The surface this binder covers is mostly loop: a stretch near the N-terminus of a bacterial DUF2190 domain-containing protein, together with neighbouring loops and a few strand residues. The binder is a helical minibinder of 87 residues. None of the designs here has been made or assayed, so structures and binding effects alike are predictions.

Target sequence: MATGTVRDSLQNVRTLKLAHSAAVTAGDVIVSNGQVLVAINTALINADNAYVFRGKTEFPKEANLAVNVGDVCYWVAASGNINKTSSGNTKAGICVEAAAAADEIVLVMLDENK

Starting binder: SSADAAAAAILSRIRRNAEGGTFDKDLMQEFMEVVSSKSSMMKALTLLQAFYNSFSASSDDDDDEDDVALVLLQLRNRLEDVERASQ

Folding the sequences together gives this model.
Amino acid sequence: MATGTVRDSLQNVRTLKLAHSAAVTAGDVIVSNGQVLVAINTALINADNAYVFRGKTEFPKEANLAVNVGDVCYWVAASGNINKTSSGNTKAGICVEAAAAADEIVLVMLDENK
Amino acid sequence: SSADAAAAAILSRIRRNAEGGTFDKDLMQEFMEVVSSKSSMMKALTLLQAFYNSFSASSDDDDDEDDVALVLLQLRNRLEDVERASQ
Repeated sequence: MATGTVRDSLQNVRTLKLAHSAAVTAGDVIVSNGQVLVAINTALINADNAYVFRGKTEFPKEANLAVNVGDVCYWVAASGNINKTSSGNTKAGICVEAAAAADEIVLVMLDENK
Repeated sequence: SSADAAAAAILSRIRRNAEGGTFDKDLMQEFMEVVSSKSSMMKALTLLQAFYNSFSASSDDDDDEDDVALVLLQLRNRLEDVERASQ
């Protein structure tokens, strides 16, 4: 399971509770009802758990893709990374720190906006 | 260093709050902003893990439990960063 690393202040991070249809490990990225979420705890299938839905989060980035501040970022569930292609992917948020093509990660303001 | 001394002072306050069963998110954020040493991060992780475990035993306050869990996640991530940088 691909992971996201929350890099924001405790006051800026927003969380929600839900029961996911698969087991998760803390830090795992899931998609639920069109939302990109990061698991706060490890949880069994269908157990209530807390998830981050808003806050600056580092994600794996698609190889050889430069991402500029302000670019809209999408989560690619099949590959477990971020790119800039909306078709077939889930909107995660806006890039807030430029990532060079060779970089392995990108910093995204994860949010609930669609 | 002065950053380590500041982190230790804040952590002492966090420890006293935890012994009284309370969690101050603002104070915790102050700690997270000043902490820089692996030693101070490990001390915080140990303290907060014990505090987190106390919620599952007796706590009715789910909001504090989630906030403490989030801090544990962030501390573990920072410690992983320190380990990666040392390689």

Binder helix 2 lies against target S9, L10 and Q11. Helix 4 also meets L10 and spans the site, with salt bridges to target K17 and R7, while helix 3 reaches target N41. Each trial modifies the best design so far, initially this one.

The first trial is K25Y, in helix 2, where the lysine rests against target L10 and makes a backbone hydrogen bond with Q11. Taken alone, this variant is predicted to bind far less tightly than the starting design. The tyrosine only grazes L10 and the binder sits differently, so the ring probably cannot fit where the flexible lysine does.

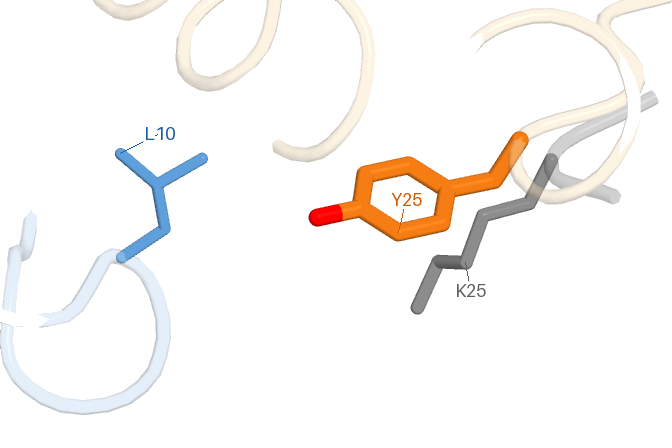
K25Y beside target L10, with the old binder laid onto the new pose, the old side chain gray, the new one orange and the target blue. Dashes in these pictures mark polar contacts in a single prediction; only those that persist from model to model count as bonds in the text.

Next come Q29R and V71K. Binder Q29 lies along target S9, L10 and Q11 and hydrogen-bonds to the L10 backbone, while binder V71 also touches L10. Introduced together, they are a large setback for predicted binding. No reliable placement emerges, perhaps because both put positive charge beside a hydrophobic leucine.

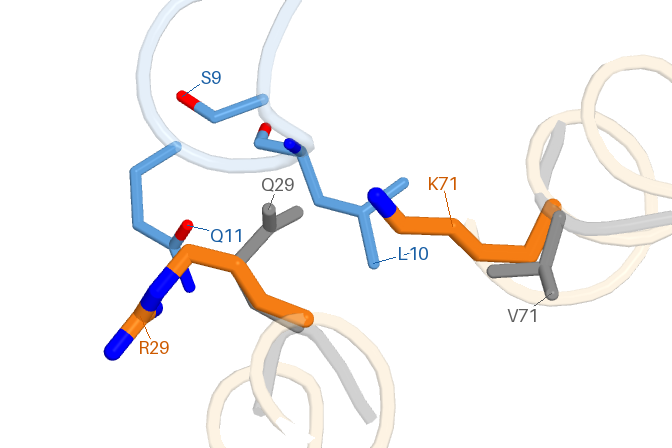
Q29R and V71K near target S9, L10 and Q11, with the variant laid onto the earlier design's pose.

Y52K replaces the helix 3 tyrosine that hydrogen-bonds to target N41, and L73V shortens a helix 4 leucine resting on target A26. With this pair, modelled binding drops steeply. The lysine scarcely reaches N41, and the valine meets target I40 instead of A26. Either the lost hydrogen bond or the altered packing could be responsible.

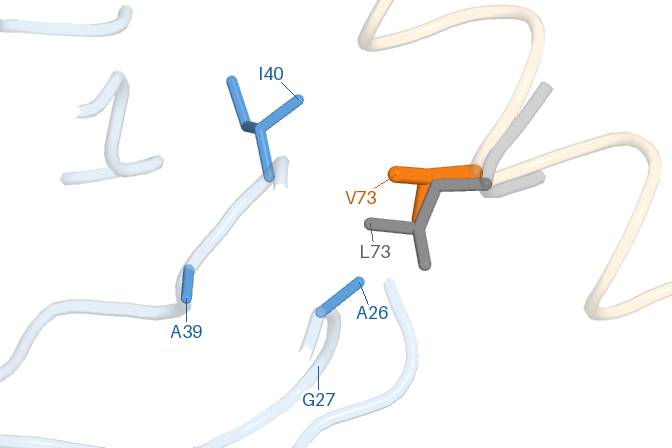
L73V with target A26, G27, A39 and I40.

K25Y returns alongside Q29E, changing two binder residues that hold the target's S9 to Q11 stretch. If both are introduced, the predicted verdict is severe impairment. The binder has no well-defined position. Since K25Y does comparable harm alone, we learn little about the glutamate.

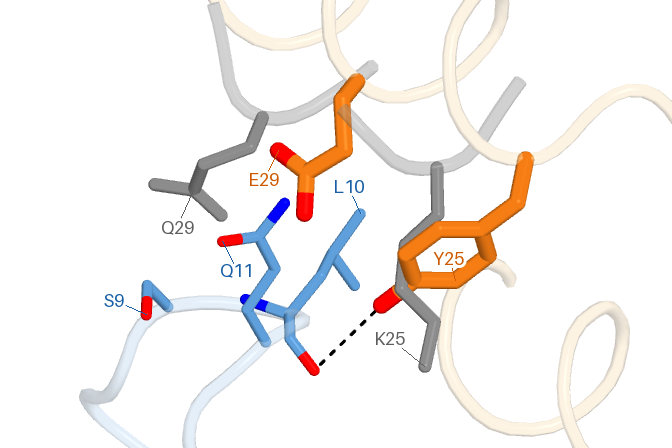
Q29E and K25Y with target S9, L10 and Q11.

D26N neutralizes an aspartate hydrogen-bonded to target Q11, while A69I enlarges an alanine that just brushes target I40 and N41. This variant is expected to bind much more weakly than the best design so far. Its placement is uncertain, so contacts cannot tell us whether lost charge or added bulk matters.

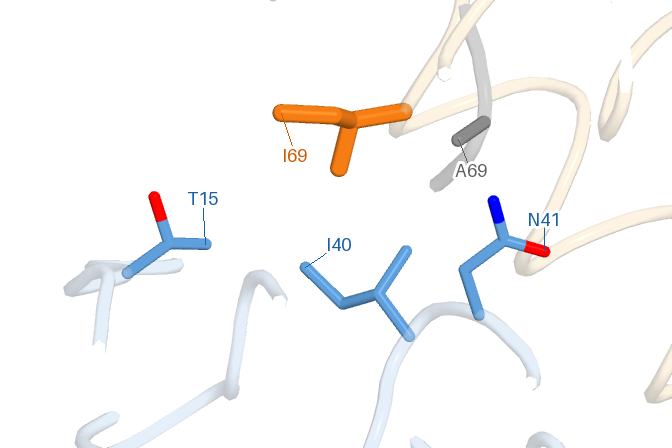
A69I with target T15, I40 and N41.

Q74M changes a helix 4 glutamine that hydrogen-bonds to the backbone of target D8. In this binder, the substitution is an improvement for predicted binding, and it is carried forward. The methionine settles against target V6 and L10. Covering those nonpolar side chains with a flexible, greasy one is apparently worth more than a hydrogen bond for which water competes.

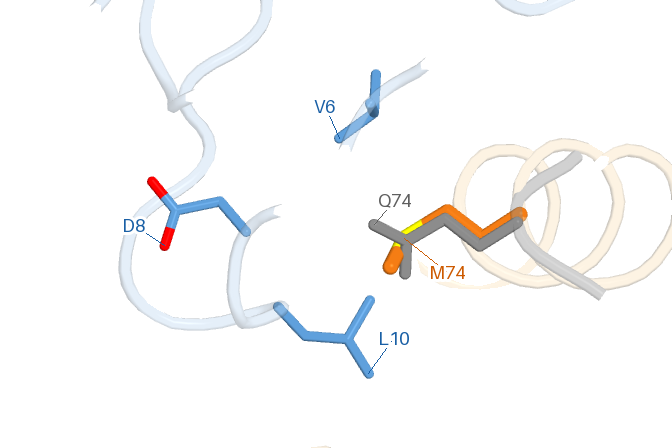
Q74M with target V6, D8 and L10.

L70G removes a side chain lying on target L10 and V13, and R76Y changes one with no consistent partner. When the pair is tried, computed binding falls sharply. No dependable complex forms in the prediction. Glycine gives up hydrophobic contact and tends to loosen helices, making it the likelier cause, though the tyrosine may contribute.

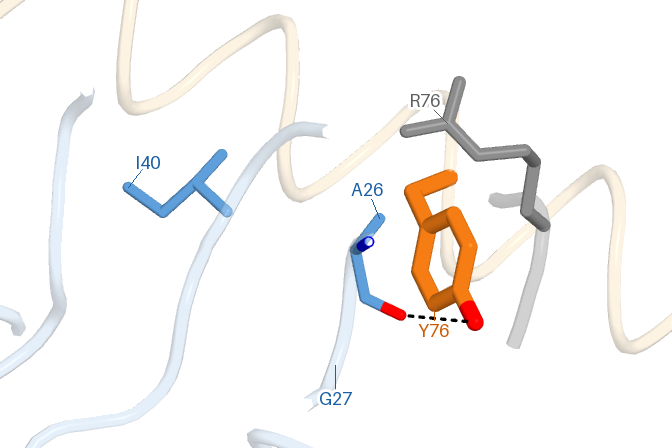
R76Y with target A26, G27 and I40.

D66F replaces the helix 4 aspartate that forms a salt bridge with K17, on a target strand. If it is introduced, the expected result is impaired binding. The phenylalanine lies against target K17 and A50, and binder D61 picks up a salt bridge to K17. Neither seems to repay the loss of the original charge pair.

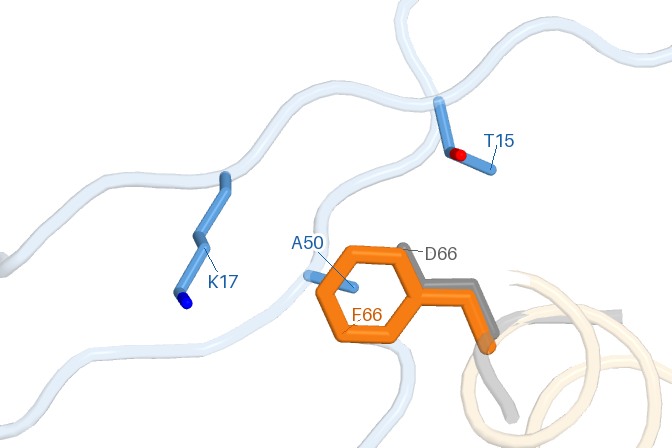
D66F with target T15, K17 and A50.

L73M and M74D alter neighbours, the leucine touching target A26 and the methionine target V6 and L10. The double variant is predicted to bind far less tightly than the best design so far. Binder M73 shifts to target I40, while D74 makes only glancing contact with target D8. Aspartate plausibly suits the nonpolar patch poorly, but its effect is not isolated.

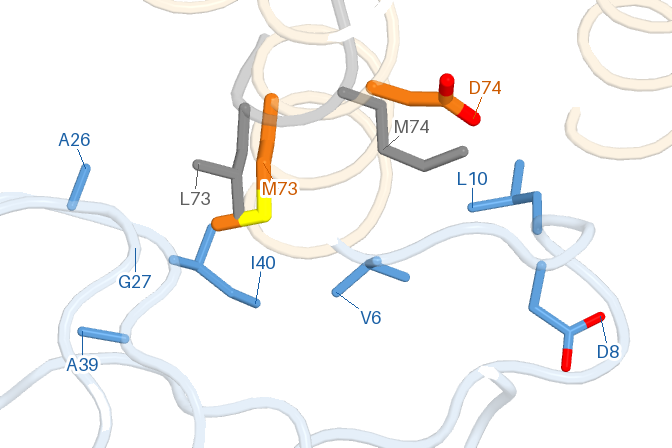
L73M and M74D with target V6, D8, L10, A26 and I40.

M74W puts a large ring in place of that same methionine on V6 and L10, and N77H replaces an asparagine resting on target T5. Together they are a major setback for modelled binding. The histidine keeps T5, but the tryptophan hardly meets V6, suggesting that shape matters as well as hydrophobicity. New packing of binder M32 on target L10 and binder Y52 on target N41 does not compensate.

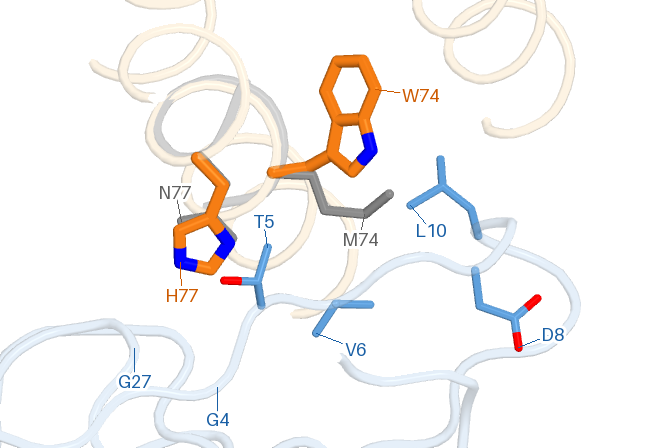
N77H and M74W with target G4, T5, V6, D8 and L10.

D66E lengthens the aspartate paired with target K17, and L70V shortens the leucine on target L10 and V13. With both in place, predicted binding drops a long way. The glutamate hydrogen-bonds to target T15 instead of bridging to K17, while the valine keeps the leucine's partners. Binder F23 gains L10, and binder L73 loses target A26. Even conservative changes in length appear able to disturb how helix 4 sits.

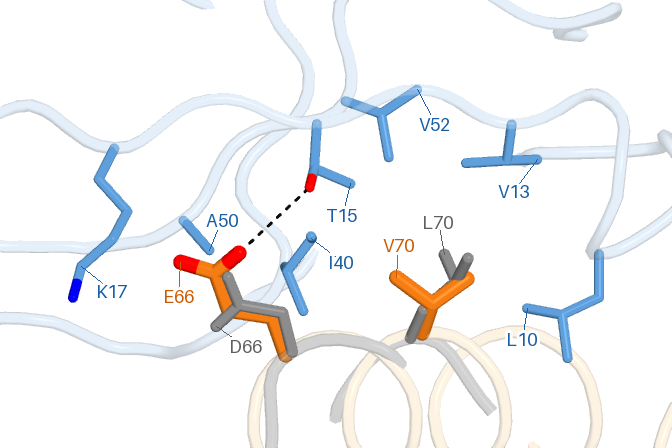
L70V and D66E with target L10, V13, T15 and K17.

D63E changes a helix 4 aspartate that makes no lasting contact with the target. If it is introduced, the computed verdict is essentially no change, and the aspartate stays. The glutamate finds no regular partner either and keeps the same charge, which probably explains the indifference.

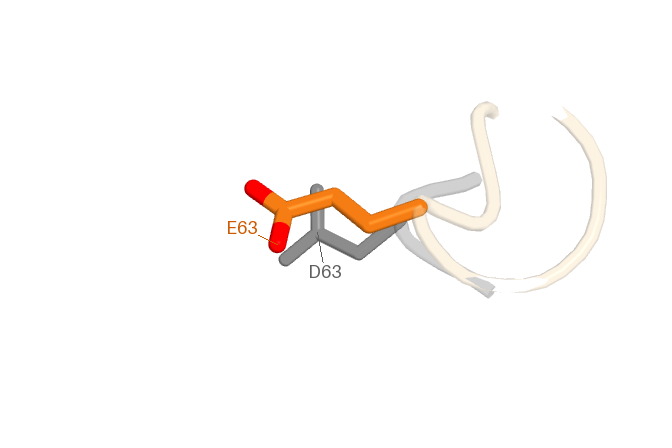
D63E, with no target residue near enough to draw.

K25R exchanges the lysine, which now leans on target L10 and Q11, for another cation. Taken alone, this variant is predicted to bind less tightly than the best design so far. The arginine hydrogen-bonds to the L10 backbone but gives up the packing, so positive charge alone seems insufficient here.

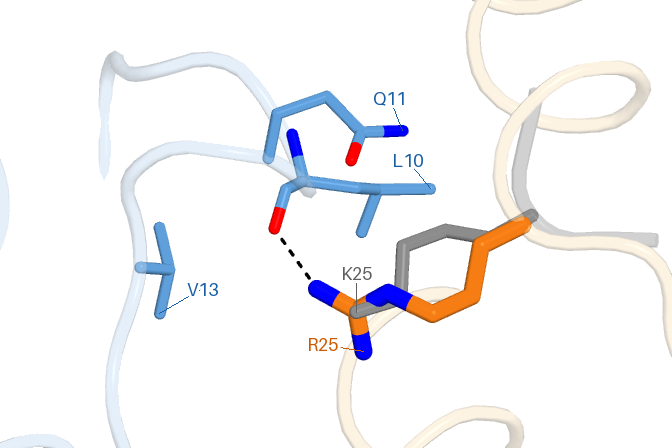
K25R with target L10, Q11 and V13.

K25M replaces the same lysine on L10 and Q11, while M28V shortens a helix 2 methionine that also touches L10. Introduced into this binder, they are a heavy setback for predicted binding. Binder M25 keeps L10 but not Q11, and V28 only skims L10. Helix 2 probably loses some hold on the loop, through either substitution or both.

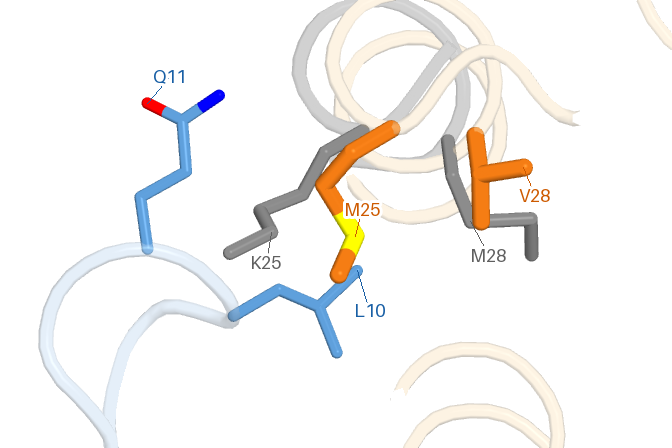
K25M and M28V with target L10 and Q11.

D67T changes a helix 4 residue with no regular target partner, and N77Q lengthens the asparagine on target T5. With this pair, modelled binding rises, and both substitutions are kept. The glutamine retains T5 and hydrogen-bonds to the backbone of target G4 and V6, while binder K25 gains a hydrogen bond to the target L10 backbone. The threonine remains unengaged. The amide's longer reach is an attractive explanation, but neither substitution is tried alone.

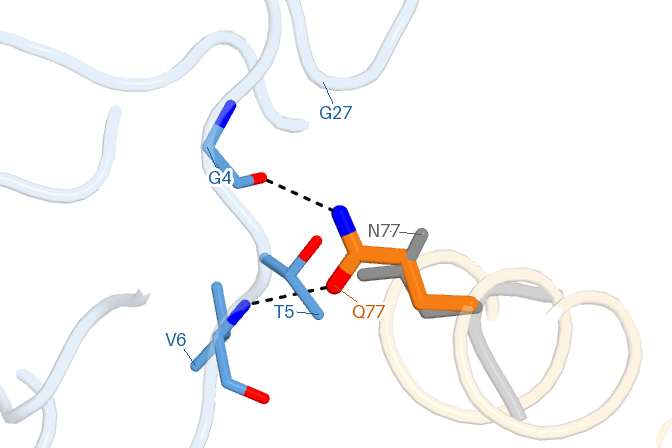
N77Q with target G4, T5, V6 and G27.

E33R reverses the charge of a helix 2 residue that has no persistent contact with the target. If it is introduced, the predicted verdict is impairment. The arginine also stays unengaged, but binder K25 and D26 lose their hydrogen bonds to target L10 and Q11. Binder Q29 leaves target S9, and both it and binder T67 gain packing on L10. The effect looks indirect, and the contacts do not reveal its cause.

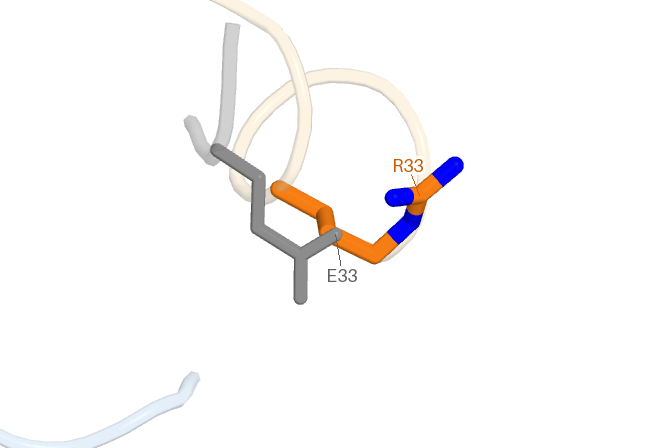
E33R, with no target residue close enough to show.

The best design overall carries D67T, Q74M and N77Q. Its interface is modelled with confidence, and it is predicted to bind far better than the starting design.

Final binder: SSADAAAAAILSRIRRNAEGGTFDKDLMQEFMEVVSSKSSMMKALTLLQAFYNSFSASSDDDDDEDTVALVLLMLRQRLEDVERASQ

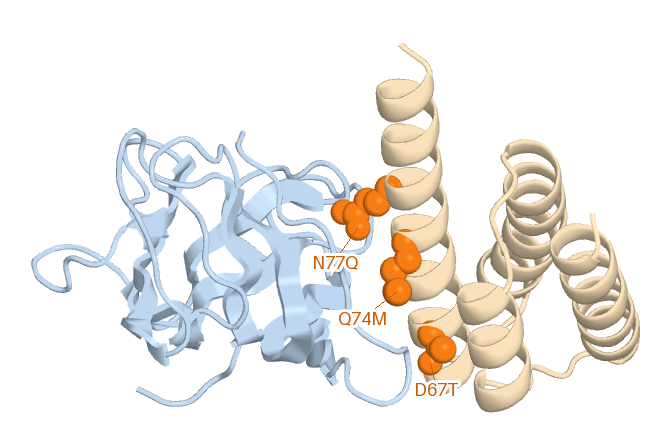
The whole final complex, with the target pale blue, the binder pale orange and the side chains changed by D67T, Q74M and N77Q as orange spheres.

The predictions favor a binder that surrounds target L10 with nonpolar side chains: M28, L70, V71 and a flexible M74 that also covers target V6. Around that core they favor polar groups that reach the target's loops, with binder K25 and Q29 on the L10 backbone, D26 on Q11, Y52 on N41, and Q77 on the backbone of G4 and V6. Binder L73 covers target A26 and I40, while binder D66 and D81 pair with target K17 and R7, although D81 is never varied.

Single substitutions argue against tyrosine or arginine at binder position 25, arginine at 33 and phenylalanine at 66. Less certainly, since the evidence comes from pairs, the predictions also disfavor adding charge around target L10, shortening the side chains that enclose it, and placing an acid or a bulky ring at binder position 74.